# Side-chain substitutions at the interface of a minibinder with a DUF4031 protein

The starting design was a 66-residue minibinder that laid two helices and a C-terminal tail against its target, a DUF4031 domain-containing protein from an Acidimicrobiaceae bacterium. All structures and changes in binding described here were predicted by computation, and none was measured.

Target sequence: MILVDKPNWAWRGKLWGHMVSDSSLQELHQFAQNIGKRRIGFQGDHYDIDIEEFQHALSMGARVVNSRELVVRLREAGLRQRRKTPSWTIVYESRHRQRLEEVAGSVNQNVKDYRTRTRLWAVLQLNCAVYETATALVVEREGEAAVVLEFAERPDLDLGSTVTSVWSRRGDLIVLELIANTGHTG

Starting binder sequence: QRFSDRDDDEAFDALLAASRRLQFRYRKAKRRAEGGGEEDLRELRRIEREQRELKDAFWDYWFDDD

Computed backbone of the complex, before any changes:
Amino acid sequence: MILVDKPNWAWRGKLWGHMVSDSSLQELHQFAQNIGKRRIGFQGDHYDIDIEEFQHALSMGARVVNSRELVVRLREAGLRQRRKTPSWTIVYESRHRQRLEEVAGSVNQNVKDYRTRTRLWAVLQLNCAVYETATALVVEREGEAAVVLEFAERPDLDLGSTVTSVWSRRGDLIVLELIANTGHTG
Amino acid sequence: QRFSDRDDDEAFDALLAASRRLQFRYRKAKRRAEGGGEEDLRELRRIEREQRELKDAFWDYWFDDD
């Protein structure tokens, strides 16, 4: 079951709550994807949700509980994470249309870890001649890097299996997240 | 080292009160930063970091060590 608490925590002009599963991370990730929550926002055992996302989660069947019950249920499921999730560093961001080749170049220039850089670059390079993205975001943290792309229409990409690929929606935009980590096939 | 349910509720309420005070400071700093001054922008970023730290402190509070 997906559980949420009331958005009470102020940050960047919004109020934030938490979304967890009392069953599995697979359930949580699928539900997050269904409401348009980005996978890179995952905080080890929960997603942070603003008021709009909270209301969307309720419309999709999430249950509201108080914060104490939320943590108790998460712990009882064995999903409680005691370690702080590292913050992402934005290493490149564009809000202008560009070809995937340009995004691949930005990955190659800005992602520091060779292992994640190479995997993200390769996927983008395979598709670079065909498609443009409306926006691009490249983020990096210890052992992990990701590219977030937004498209006006869903492209037919060959993504393979060297990175984790997550499709979702944000309004009229199709969102693709490409996520590489150092524990992903060597 | 464990808190009772009563002590946990008091700690939670204290964190929420601090979050509300930071939201007031955030709004004031946001208006000042609209002028584009470097010191005002640095202060806004500092407050945003404090807000995130309070939110994370709530989440970490439930990880009591023995």

The binder's first helix began with D5, D8 and D9 paired with target R68, then ran along the target segment from N8 to G13, with F12, L15, L16 and S19 gathered around target W9. On the second helix, E48, Q51 and R52 met target W11 and its neighbors, while R52 and K55 formed salt bridges with target D48. Binder F58 lay against target W9, H18 and S67, and binder W59 occupied a pocket lined by H18, V20, D45, H46, L70, V71, L74 and R80. The tail continued toward the target's R75, R80 and R82. Each new design was made from the running best and compared with it.

## The surface around target W9 and S67

Relative to the starting design, D5R with F58L was predicted to make a far poorer binder. Binder D5 had formed a salt bridge and a backbone hydrogen bond with target R68, whereas arginine placed a like charge beside it. At position 58, leucine kept the contact with target W9 but no longer reached H18 or S67. Both charge repulsion and the loss of the aromatic ring were plausible causes, and their shares could not be separated.

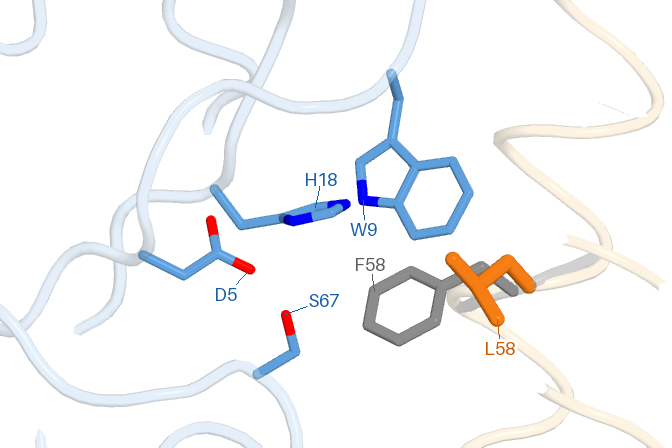
Binder F58L beside target W9, H18 and S67, with the old side chain gray, the new one orange and the target's residues blue. Throughout, dashed lines are the polar contacts of just the one model drawn; some don't hold up in repeat predictions, and the text doesn't count them.

With F58Y alone installed, the binder was expected to be inferior. Tyrosine preserved the packing against target W9, H18 and S67 and added a hydrogen bond to S67. Elsewhere, binder D65 gained a salt bridge with target R75, while binder S19 lost its hydrogen bond to the backbone of target A10. The hydroxyl may have cost more to bury than its bond repaid, or nudged the helices out of position.

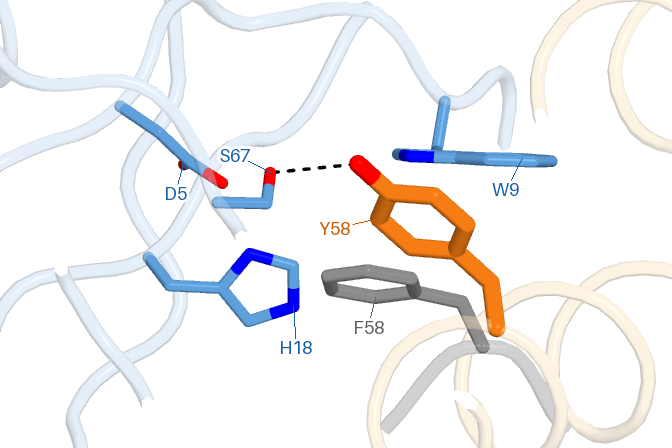
Binder F58Y with target W9, H18 and S67.

The design carrying L16D and L54N was predicted to bind about as tightly as the running best. Aspartate at 16 traded packing on target N8 and W9 for a hydrogen bond to N8, and position 54 only grazed W9 with either side chain. Binder F12 lost contact with target S67, and binder R52 and K55 loosened their hold on target D48. Both substituted sites appeared to tolerate polar residues, but neither change was kept.

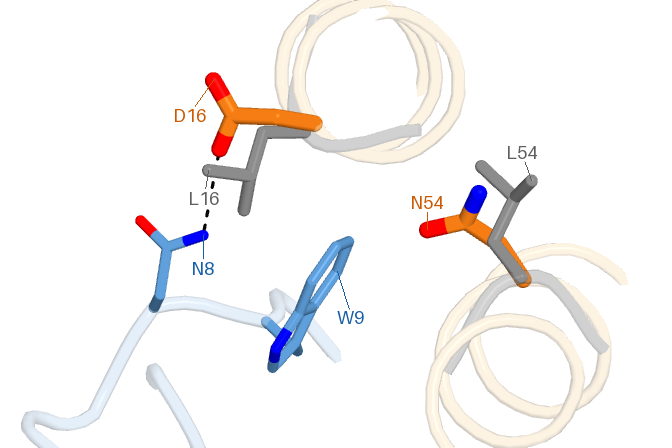
Binder L16D and L54N near target N8 and W9.

## The edge formed by target W11 and R12

E48W together with R52V seemed to hurt predicted binding severely, and the complex could no longer be modelled with confidence. Binder E48 had lain against target R12 and made a backbone hydrogen bond with W11, while binder R52 had packed on W11 and paired with target D48. The substitutions removed charges that complemented the target and introduced a valine, which favors helices poorly. Either could have been responsible.

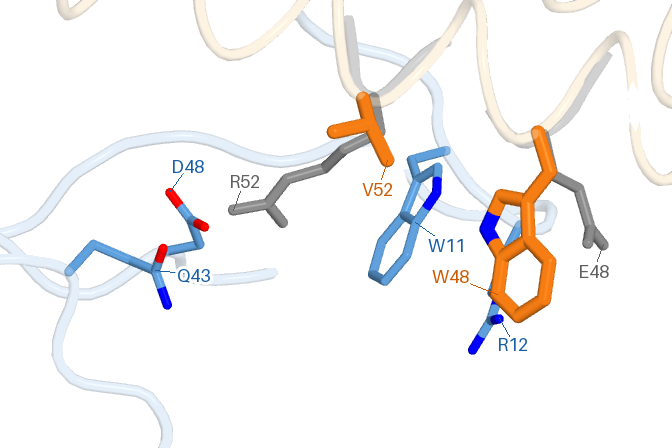
Binder E48W and R52V, laid onto the earlier design's pose, with target W11, R12, Q43 and D48.

Compared with the running best, E48R with F63L gave a poorer predicted binder. Arginine at 48 lost the backbone hydrogen bond with target W11 and brought a positive charge close to R12. In the tail, leucine at 63 sat against target S67, R68 and V71, where phenylalanine had rested on R80 and R82. It made a backbone hydrogen bond with R68, and binder D5 lost its contacts with that arginine. Repulsion at R12 was a reasonable suspect, although the tail had also rearranged.

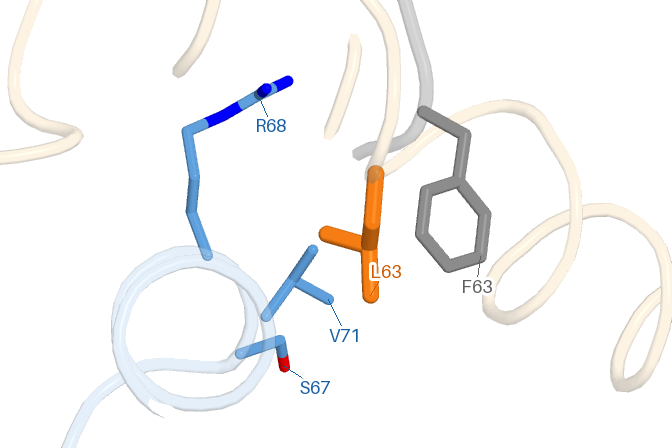
Binder F63L with target S67, R68 and V71, the old binder laid onto the new pose.

Once Q51V was introduced, the binder was expected to be far inferior, and no reliable placement on the target emerged. Glutamine had packed against target A10 and W11 and hydrogen-bonded to the backbone of R12. Valine is shorter, branches close to the main chain and has no polar tip, so it probably neither filled this space nor suited the helix. As the sole substitution, it marked position 51 as sensitive.

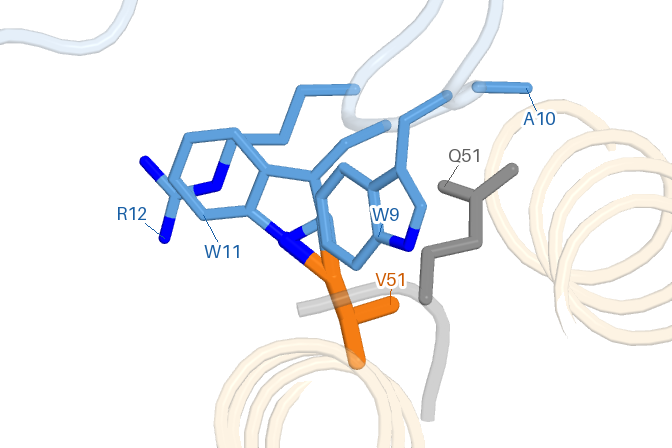
Binder Q51V with target W9, A10, W11 and R12.

## The two helices and the C-terminal tail

The L15A design was predicted to bind more tightly, and it became the running best. Alanine still touched target W9, as leucine had. The other differences were distant: binder D64 gained a salt bridge with target R82, and binder D5 stopped packing on R68. The local contacts did not explain the improvement, though they showed that a small side chain could serve here.

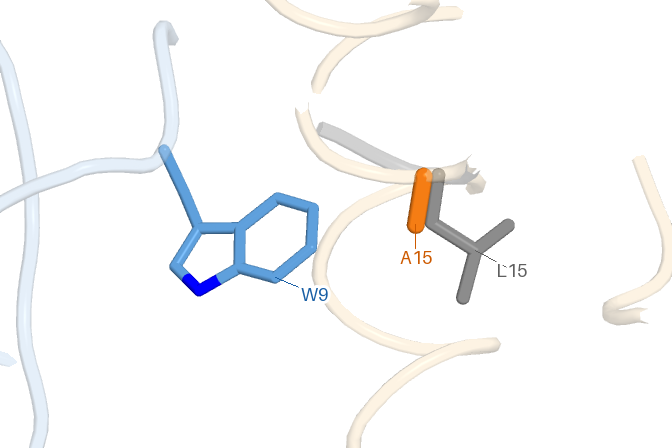
Binder L15A beside target W9.

F63L, this time paired with D66S, appeared not to matter for predicted binding. In the running best, binder F63 had settled on target S67 and V71, while leucine only brushed R75 and R80. Position 66 had no persistent partner before or after. Binder D8 gained packing on target R68, as F12 and K55 lost theirs on target S67 and D48. This tolerance of leucine pointed toward E48R as the cause of the earlier loss, although the backgrounds differed. The pair was not retained.

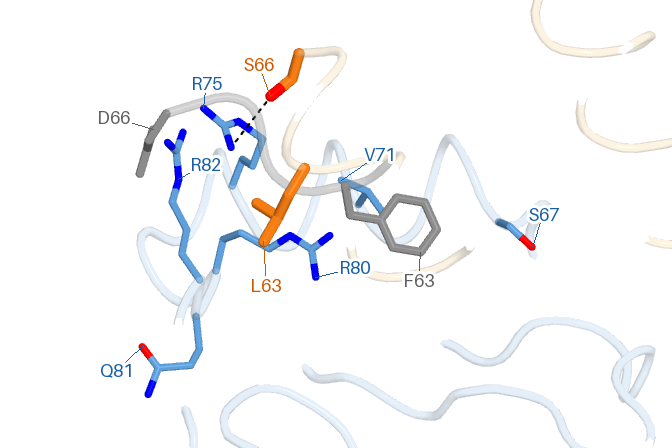
Binder F63L and D66S with target S67, V71, R75, R80 and R82.

Against the running best, L54P made a far poorer predicted binder, with no dependable model of the complex. Leucine had scarcely touched target W9, and asparagine had been tolerated here, so lost packing was an unlikely cause. Proline lacks the amide hydrogen that a helix needs, and it probably distorted the stretch carrying binder Q51, K55 and F58.

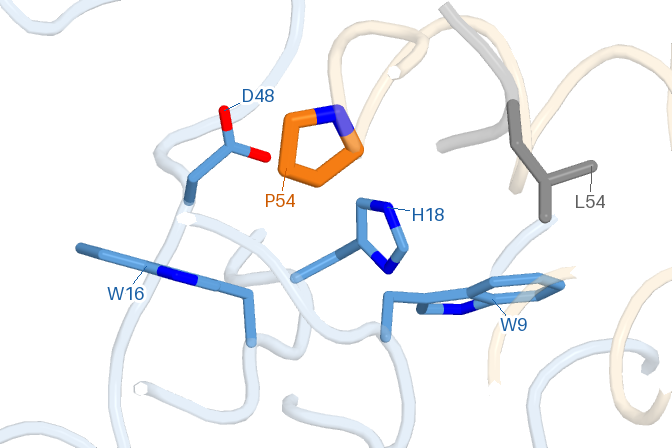
Binder L54P, laid onto the earlier design's pose, near target W9, W16, H18 and D48.

With S19N in place, the binder was expected to be superior, and this design became the running best, carrying L15A with it. Asparagine kept serine's packing on target W9 and its hydrogen bond to the backbone of A10, and it also packed against A10. Next to it, binder R20 gained a hydrogen bond to the backbone of target N8 and a contact with target L15. Binder K55 shifted its packing from target D48 to H18, and binder Q51 lost its hydrogen bond to R12, which was evidently dispensable. The larger polar side chain seemed to fit the edge of the target strand more fully.

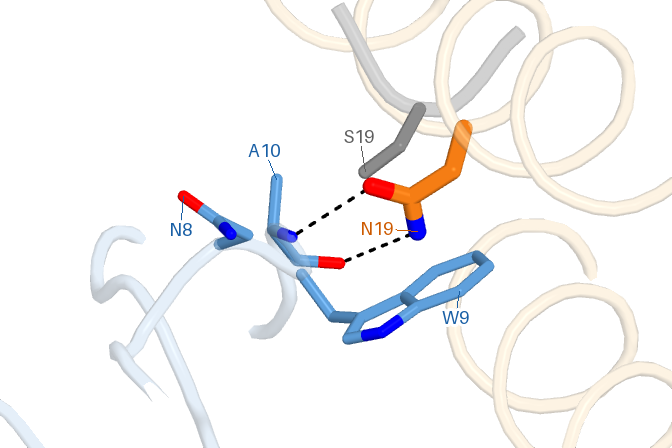
Binder S19N with target N8, W9 and A10.

The design combining D8I and D60Q was likely on par with the running best in predicted binding. By this stage position 8 made only marginal contact with target R68, whether as aspartate or isoleucine. Glutamine at 60 packed on target K84, where aspartate had skimmed R80, and binder A15 lost contact with target W9. Neither acid appeared essential, and the substitutions were set aside.

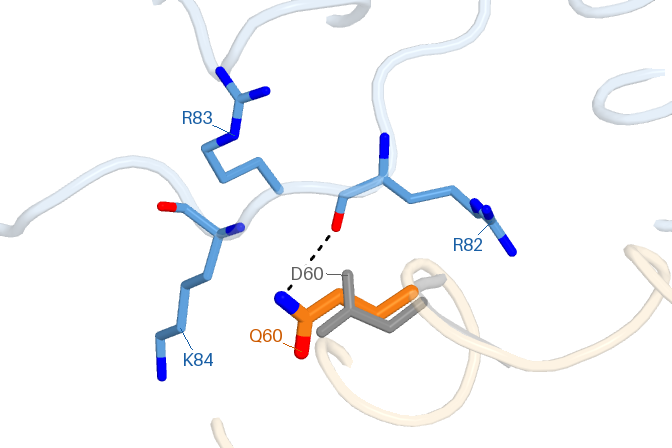
Binder D60Q near target R82, R83 and K84.

D65N likewise seemed to make little difference to predicted binding and was not kept. Aspartate had formed a salt bridge with target R75, whereas asparagine found no lasting partner. An ion pair on a flexible tail competes with water, which may explain why its removal cost so little.

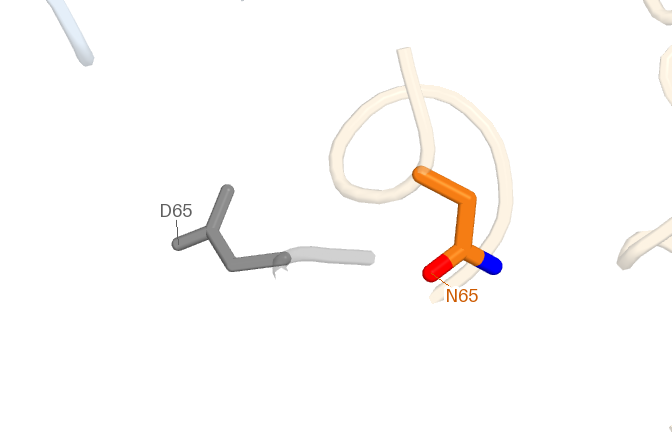
Binder D65N, with the old binder laid onto the new pose and no target residue near enough to be drawn.

## The second helix and the pocket beside target V71

Relative to the running best, Q23S with R52P was predicted to give a far poorer binder, whose position on the target could not be established. Binder Q23 had packed on target A10. Binder R52 had packed on target W11, hydrogen-bonded to Q43 and formed a salt bridge with D48. Proline could supply neither polar interaction and probably disrupted the helix, as inferred at position 54, but a contribution from Q23S could not be excluded.

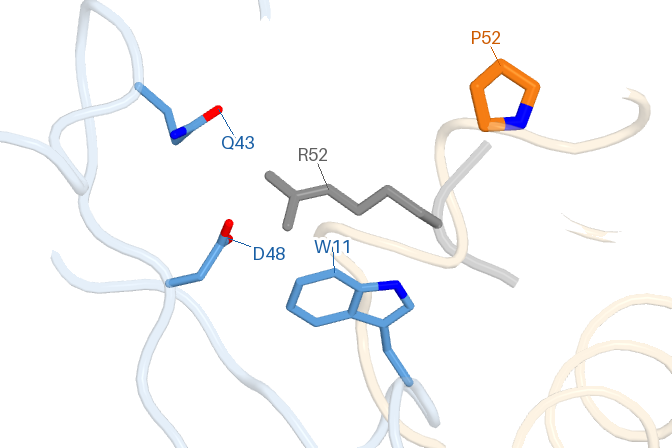
Binder R52P, laid onto the earlier design's pose, with target W11, Q43 and D48.

Carrying D5E and W59Y, the binder was expected to be inferior. Glutamate kept the negative charge but hardly reached target R68, losing the salt bridge and backbone hydrogen bond. Tryptophan at 59 had contacted target H18, V20, D45, H46, L70, V71 and L74 and hydrogen-bonded to D45, while tyrosine touched only H18 and V71. An underfilled pocket was the more persuasive explanation, though neither substitution was tested alone.

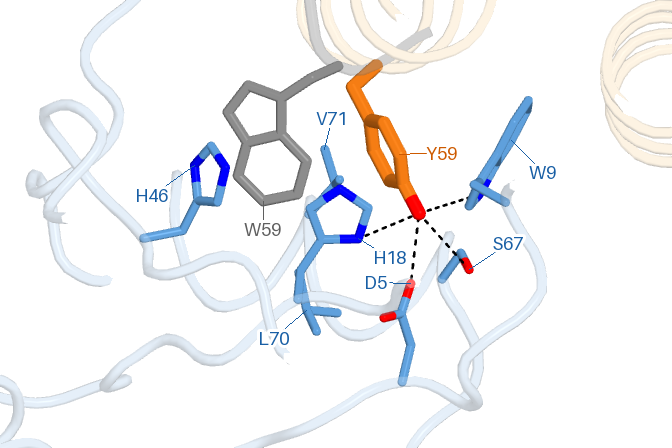
Binder W59Y with target H18, H46, L70 and V71.

The design with A15L and W62V was predicted to bind more tightly and became the running best, retaining S19N. The restored leucine packed on target W9, as alanine had. Valine at 62 gave up tryptophan's contact with target R68 and lay only lightly against V71. Binder D56 gained a salt bridge with target K84, while binder R20 lost contact with target L15. These contacts offered no clear reason for the gain. Because position 15 had now changed in both directions in improved designs, neither residue could be called generally preferable.

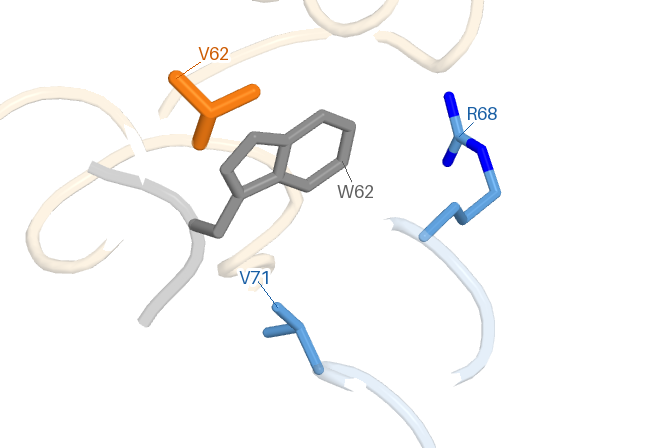
Binder W62V near target R68 and V71.

D64W appeared to leave predicted binding about the same and was not adopted. Aspartate had formed salt bridges with target R80 and R82. Tryptophan instead packed along R80, Q81 and R82 and made a backbone hydrogen bond with R75. Binder V62 gained a backbone hydrogen bond with target R80 and binder K55 a contact with target W16, while binder D65 lost its salt bridge with R75. Arginine can pair with either an acid or an aromatic ring, and the exchange seemed roughly even.

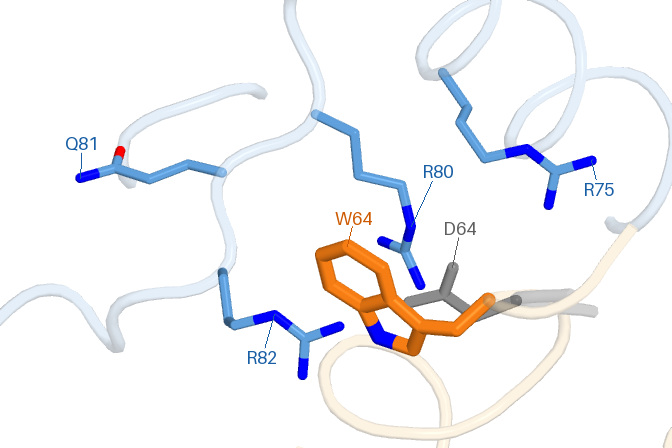
Binder D64W with target R75, R80, Q81 and R82.

## The interface as a whole

The best design overall came from the A15L and W62V step. With position 15 back to leucine, it differed from the start only by S19N and W62V. It was predicted to bind far better than the starting design, and its interface was modelled with confidence.

Final binder sequence: QRFSDRDDDEAFDALLAANRRLQFRYRKAKRRAEGGGEEDLRELRRIEREQRELKDAFWDYVFDDD

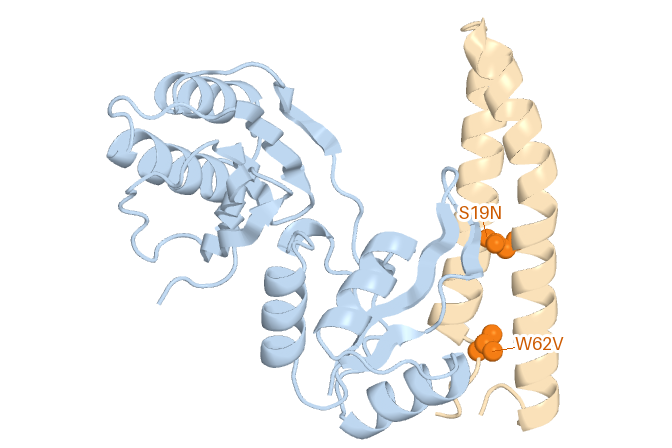
The whole final complex, with the target pale blue, the binder pale orange and the side chains that differ from the start, S19N and W62V, as orange spheres.

The predictions favored an intact second helix presenting phenylalanine at 58 to target W9, H18 and S67, and glutamine at 51 to target A10 and W11. On the first helix, they favored asparagine over serine at 19, against the backbone of target A10. With less certainty, since these changed only in pairs, they supported tryptophan at 59 in the pocket between target H18 and L74, a small side chain at 62, and complementary charges: binder D5 at target R68, binder E48 at target R12 and binder R52 at target D48.

Binder positions 8, 15, 16, 60 and 63 to 66 tolerated change in at least one design, as did 54 when the replacement suited a helix. The predictions argued against proline in the second helix, valine at 51 and tyrosine at 58, and more tentatively against smaller residues at 58 or 59 and positive charges facing target R12 or R68.